Substitutions in a nanobody against a PPE family protein

The starting design is a nanobody modelled against a PPE family domain-containing protein from Pseudomonadota, with all three CDR loops meeting a patch of helices and an adjoining loop. Structures and binding outcomes alike are computed by a model, not measured.

Target: MAELAAPMGEWAVESLIQGAWMREYHEWEKATKSYFDGQCSRAGTAKPDWKGKVPGITRAASHVDRVRAQLSLFSATISEGTLAILDEQRNRINVAKHEDEYFATEQDYLDLINAVSAFWNELATQEEFTMSR

Starting nanobody: QVQLQESGGGLVQAGGSLRLSCAASGSIFRIYLMGWYRQAPGKQRELVAHSLENGTTNYADSVKGRFTISRDNAKNTVYLQMNSLKPEDTAVYYCNAFVRTRDGTFGRYWGQGTQVTVSS

Co-folded model of the target and the binder:
Amino acid sequence: MAELAAPMGEWAVESLIQGAWMREYHEWEKATKSYFDGQCSRAGTAKPDWKGKVPGITRAASHVDRVRAQLSLFSATISEGTLAILDEQRNRINVAKHEDEYFATEQDYLDLINAVSAFWNELATQEEFTMSR
Amino acid sequence: QVQLQESGGGLVQAGGSLRLSCAASGSIFRIYLMGWYRQAPGKQRELVAHSLENGTTNYADSVKGRFTISRDNAKNTVYLQMNSLKPEDTAVYYCNAFVRTRDGTFGRYWGQGTQVTVSS
Repeated sequence: MAELAAPMGEWAVESLIQGAWMREYHEWEKATKSYFDGQCSRAGTAKPDWKGKVPGITRAASHVDRVRAQLSLFSATISEGTLAILDEQRNRINVAKHEDEYFATEQDYLDLINAVSAFWNELATQEEFTMSR
Repeated sequence: QVQLQESGGGLVQAGGSLRLSCAASGSIFRIYLMGWYRQAPGKQRELVAHSLENGTTNYADSVKGRFTISRDNAKNTVYLQMNSLKPEDTAVYYCNAFVRTRDGTFGRYWGQGTQVTVSS
């Protein structure tokens, strides 16, 4: 017997939360790629390989692993708590894409947007490039 | 995308005061930080002070108690009040901002610099 669908409003709200959650994470990935590509361009170095291996990582590298490599290259520091939350959010998004039993909660979304905001606020205080011209 | 324009530099006697201003303009969605750096001839550029959008400030030890940073978020402008100036404060002062532009990208922007000269 097909189960009756939840009221349209509740289902639509849950779908919007999941979509916003996934989109917010992917927008953060895009913004970090753009930011560090720009930093490398200003430094006169090759752009990062956002698909390549990361030294010391034997598993498939995550985007956070690659961001850590860029932070190290430019002597910038982001708190491990912020980075850990972002990496965990990536892991949860991957589960949600491949398994129908995981659904984003409002708390998942809030944790993500707070971690993204913390990332950029922390980065704003770091001088990654000290030479003008 | 984003331009920073400093003003207020000049020549002043030791013990005097100057007030620097820097206005940001262009494709600005959000300014996370505005601040001041300085560079004397033959020296590395160093942080003088910065202000986060929430009002949190940070100062170099060499200027604490003498310099005050303030920010007018409505005008996208940062100020540096420099009191009790010393010859060692002689430098080009650069405005700096960390900005999210309207196309969603993040960047750090610099002004052209303004000369401050403190004579003894």

Numbering runs sequentially along each chain, not by an antibody scheme. In CDR1, Tyr32 rests on target Trp120, and Leu33 on Ala124 and Thr125. His50 and Leu52 of CDR2 also meet Thr125. In CDR3, Phe98 and Phe106 lie against target Tyr35 and Trp120, while Arg108 hydrogen-bonds to the backbone of Leu123, Ala124 and Gln126. Arg108 also forms a salt bridge with target Glu127, which framework Tyr37 touches. This is the initial working design, the one each variant is built from and compared with.

The first design is Y32T/L33Y/E53S/F106D. Tyr32 contacts target Trp120, Leu33 contacts Ala124 and Thr125, Glu53 grazes Asn121, and Phe106 covers Ala31, Tyr35 and Trp120. It is predicted to bind far worse, and the model cannot place it reliably. Losing aromatic rings and putting a charge against a nonpolar surface could both contribute.

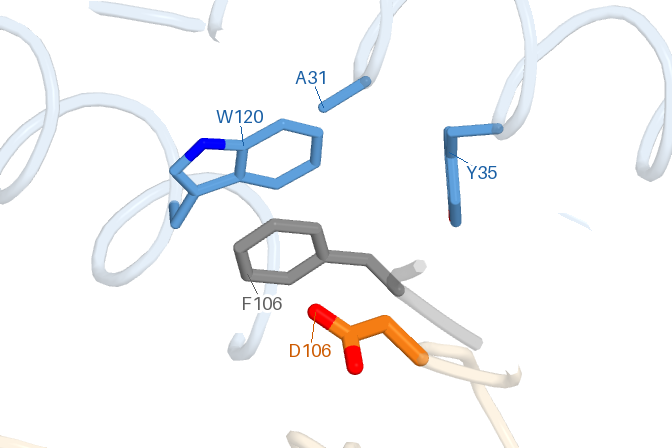
F106D overlaid on the earlier pose near target Ala31, Tyr35 and Trp120, with the old side chain gray, the new one orange and target residues blue. The close-ups each come from a single predicted structure, whose polar contacts are dashed; the text counts only contacts that most of the models share.

F106V alone replaces that ring on target Ala31, Tyr35 and Trp120 with a small branched side chain. It comes out far ahead in the prediction and becomes the working design. Val106 touches only Trp120, but binder Glu53 now packs against and hydrogen-bonds to Asn121, and binder Arg100 forms a salt bridge with Glu24. The smaller group may let the loops settle more favorably.

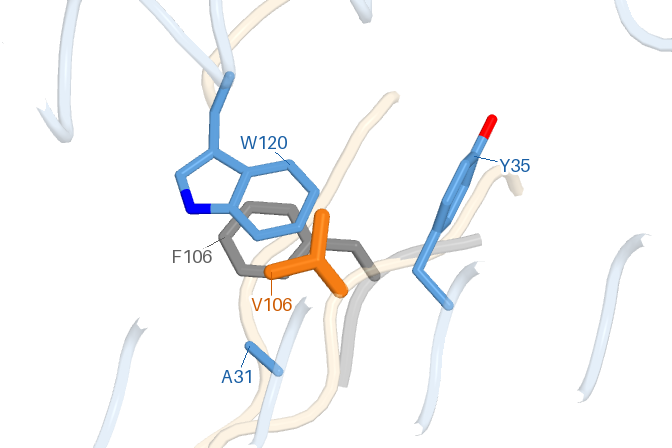
F106V with target Ala31, Tyr35 and Trp120.

Next comes R30N/T57I/R100K/T105V. In the working design, Arg30 hydrogen-bonds to target Ser117, Arg100 pairs with Glu24, Thr57 has no lasting contact, and Thr105 brushes Ser34. This design is predicted to bind better, and all four substitutions are kept. Asn30, Ile57 and Lys100 make no stable target contacts, and Val105 still only brushes Ser34. Binder Asn54 takes over the packing on Asn121 from Glu53, which keeps its hydrogen bond. The contacts do not explain the gain, though both arginine interactions appear dispensable.

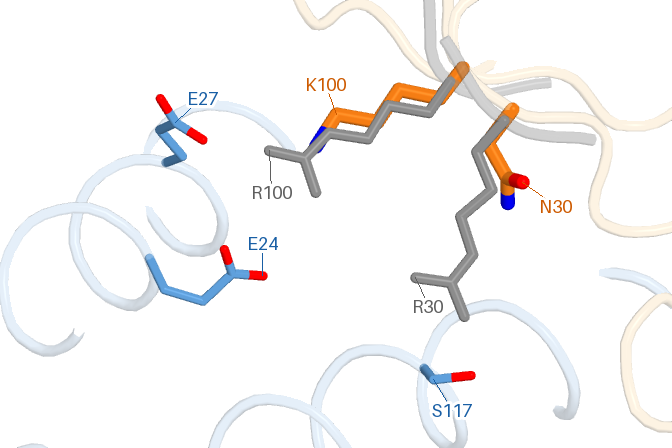
R100K and R30N with target Glu24, Glu27 and Ser117.

Y32S/L33E/G104H/R108W alters the CDR1 pair on target Trp120, Ala124 and Thr125, a glycine skimming Ala31, and the arginine bonded to the backbone of Ala124 and Gln126. By the model, it is far less likely to bind, and no dependable pose emerges. Tryptophan cannot reproduce arginine's array of hydrogen-bond donors, but the CDR1 changes could matter as much.

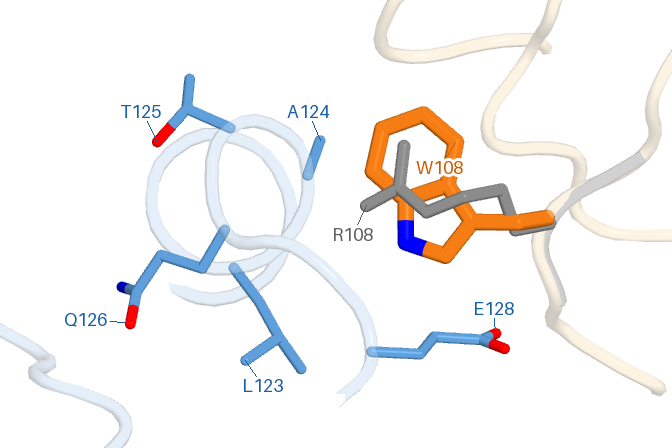
R108W overlaid on the earlier pose near target Leu123, Ala124, Thr125, Gln126 and Glu128.

In Y32H/N54D/F98M/V106L, the outgoing Tyr32 and Val106 touch target Trp120, Asn54 touches Asn121, and Phe98 sits among Tyr35, Trp120, Leu123 and Ala124. The design falls far behind in the prediction, with its placement uncertain. Reshaping several neighbors of Trp120 together may spoil the fit.

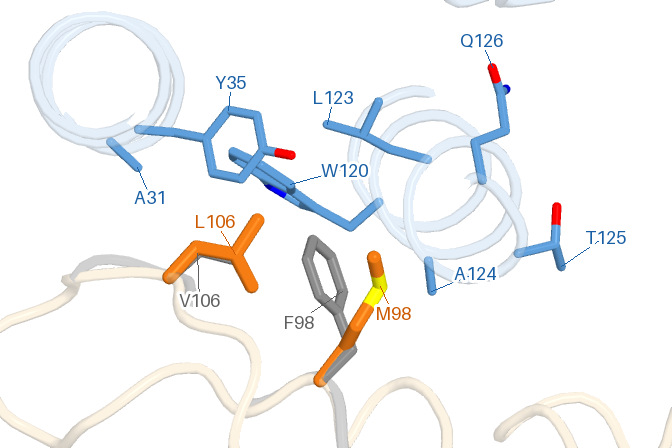
F98M and V106L overlaid on the earlier pose near target Ala31, Tyr35, Trp120 and Leu123 through Gln126.

L52F enlarges a CDR2 leucine that now spans target Asn121 and Thr125. It is predicted to bind far worse. Phe52 keeps Thr125 but loses Asn121, as does nearby binder Asn54. A broad, flat ring probably holds this loop away from the helix.

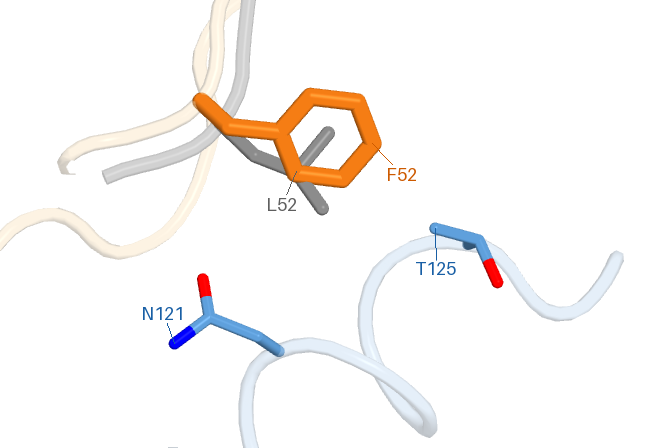
L52F with target Asn121 and Thr125.

Y32P exchanges the tyrosine lying on target Trp120 for proline. The model rates it far less likely to bind and finds no convincing pose. Proline removes the aromatic surface and constrains the backbone, and either effect could disrupt CDR1.

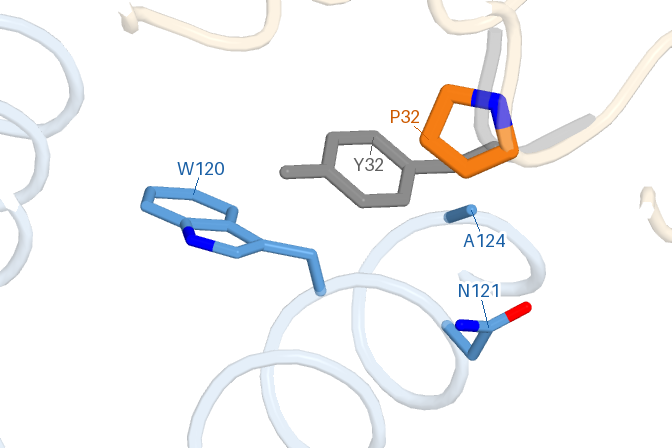
Y32P overlaid on the earlier pose near target Trp120, Asn121 and Ala124.

L33Q puts a polar amide where leucine touches target Ala124 and Thr125. This design comes out behind in the prediction. Gln33 holds only Ala124, suggesting that leucine's nonpolar fork better covers the methyl groups of both residues.

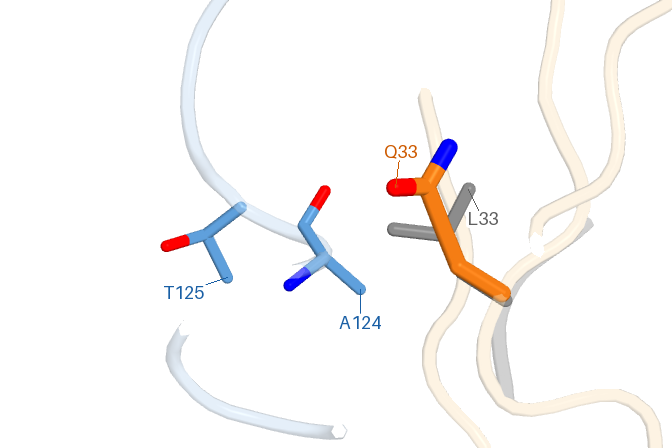
L33Q with target Ala124 and Thr125.

F98E introduces an acid in place of the ring nestled among target Tyr35, Trp120, Leu123 and Ala124. It is predicted to bind far worse, with no trustworthy pose. Burying a carboxylate among these largely nonpolar side chains would probably cost it water without supplying a charged partner.

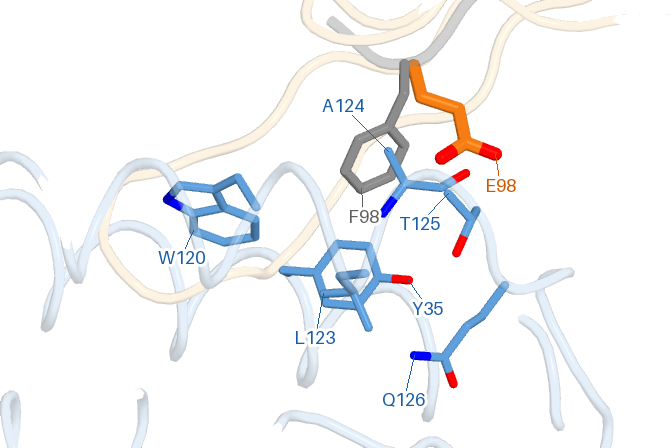
F98E overlaid on the earlier pose near target Tyr35, Trp120 and Leu123 through Gln126.

L52T/N54S/F98W/V105K changes Leu52 and Asn54 at target Asn121, Phe98 in its hydrophobic pocket, and Val105 at the fringe near Ser34. The combination is far less likely to bind, by the model, which cannot settle on a pose. Tryptophan may crowd the pocket, or the shorter CDR2 side chains may lose their hold.

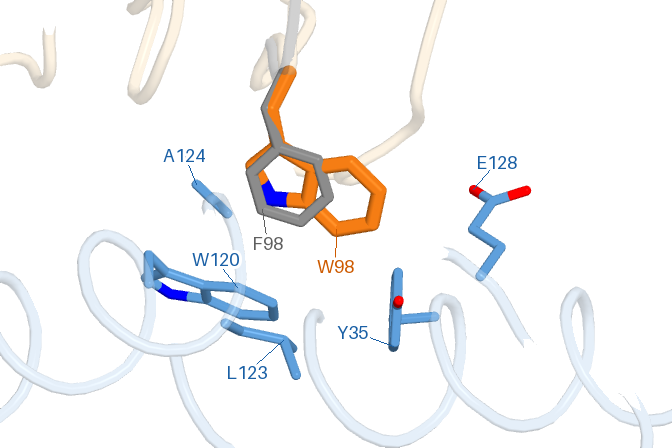
F98W overlaid on the earlier pose near target Tyr35, Trp120, Leu123, Ala124 and Glu128.

L33V shortens the side chain on target Ala124 and Thr125 while keeping it nonpolar. It is predicted to bind worse. Val33 retains only Ala124, and packing on Asn121 shifts from binder Asn54 back to Glu53. Since glutamine also loses Thr125, this position seems to need leucine's reach and nonpolar shape together.

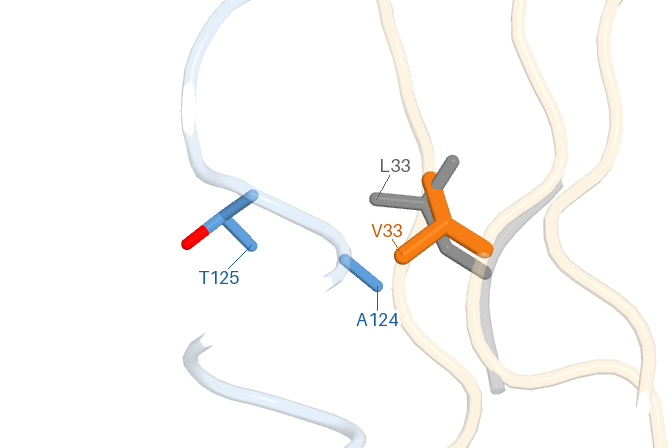
L33V with target Ala124 and Thr125.

F98L substitutes an aliphatic group for the ring contacting target Tyr35, Trp120, Leu123 and Ala124. It lands far behind in the prediction. Leu98 keeps Tyr35 and Ala124 but misses Trp120 and Leu123, while binder Val106 picks up Ala31. Hydrophobicity alone appears insufficient, probably because leucine underfills the pocket.

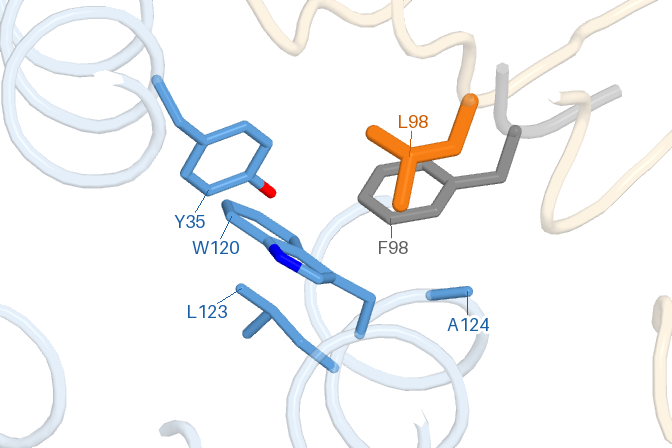
F98L with target Tyr35, Trp120, Leu123 and Ala124.

Y32F/L33Y/L52A/G104M involves Tyr32 on target Trp120, Leu33 on Ala124 and Thr125, Leu52 on Asn121 and Thr125, and Gly104 just reaching Ala31. It is predicted to bind far worse and has no reliable placement. Enlarging one leucine position while trimming the other may upset the packing around Thr125. The mild Y32F change cannot be judged separately.

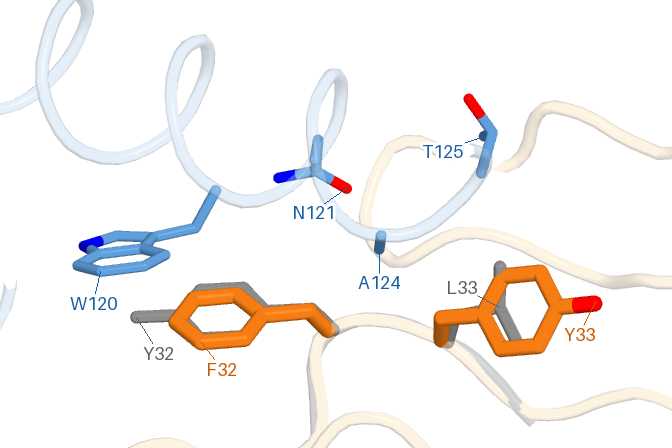
L33Y and Y32F overlaid on the earlier pose near target Trp120, Asn121, Ala124 and Thr125.

F98P places proline at the position facing target Tyr35, Trp120, Leu123 and Ala124. By the model it is far less likely to bind, and its pose is unresolved. Proline probably cannot reach across the pocket and may also distort the base of CDR3.

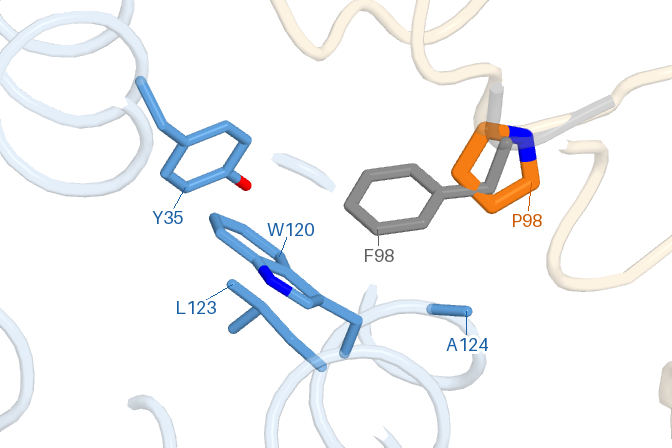
F98P overlaid on the earlier pose near target Tyr35, Trp120, Leu123 and Ala124.

H50Q/E53S/N54D/F98Y replaces His50 on target Thr125, Glu53 and Asn54 at Asn121, and the pocket residue Phe98. It comes out far behind in the prediction, without a credible pose. The added hydroxyl may sit poorly in the pocket, but the CDR2 changes, which remove the glutamate bonded to Asn121, are equally plausible causes.

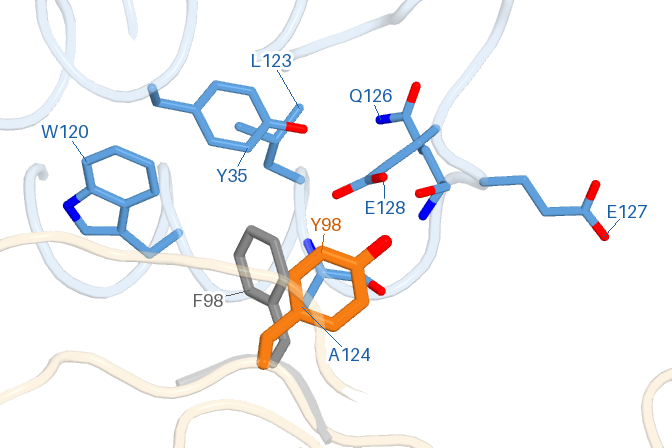
F98Y overlaid on the earlier pose near target Tyr35, Trp120, Leu123, Ala124 and Gln126 through Glu128.

L52Y brings a hydroxyl-bearing ring to the leucine position between target Asn121 and Thr125. It is predicted to bind far worse. Tyr52 touches only Thr125. Elsewhere in the binder, Asn54 loses Asn121 and Leu33 loses Thr125, although Tyr32 gains Asn121. As with phenylalanine, the ring's bulk seems to displace its neighbors.

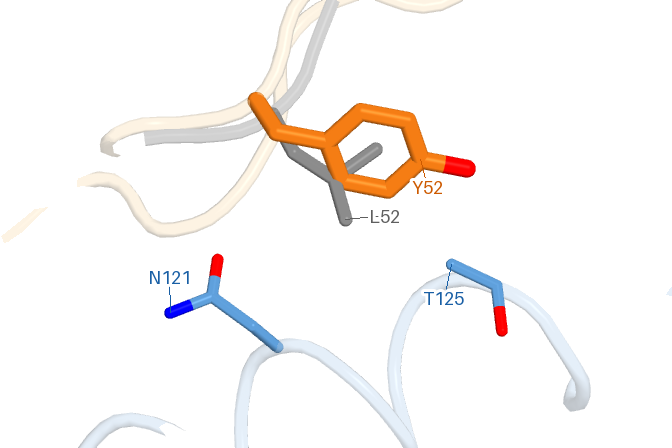
L52Y with target Asn121 and Thr125.

The best design overall is R30N/T57I/R100K/T105V/F106V. It has a confidently modelled interface and is predicted to bind far better than the start.

Its sequence is: QVQLQESGGGLVQAGGSLRLSCAASGSIFNIYLMGWYRQAPGKQRELVAHSLENGTINYADSVKGRFTISRDNAKNTVYLQMNSLKPEDTAVYYCNAFVKTRDGVVGRYWGQGTQVTVSS

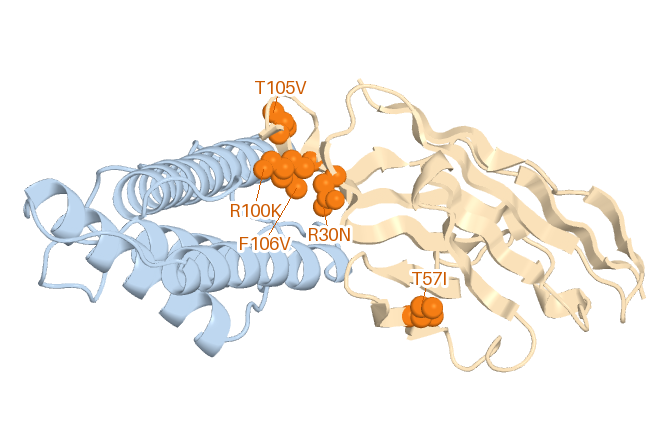
The final complex, with the target pale blue, the binder pale orange and side chains that differ from the start as orange spheres.

Against this target, the predictions favor closely fitted nonpolar packing along the stretch from Trp120 to Thr125. They favor binder Phe98 in the pocket of Tyr35, Trp120, Leu123 and Ala124, with Tyr32 and a compact Val106 against Trp120. Leucine suits position 33, over Ala124 and Thr125, and position 52, over Asn121 and Thr125. The best design also keeps His50 on Thr125, Glu53 and Asn54 at Asn121, and Arg108 bonded to the backbone of Ala124 and Gln126, though none is tested alone. The predictions argue against charge or a smaller side chain at 98, proline at 32 or 98, shorter or polar side chains at 33, and aromatic rings at 52 or a return to phenylalanine at 106.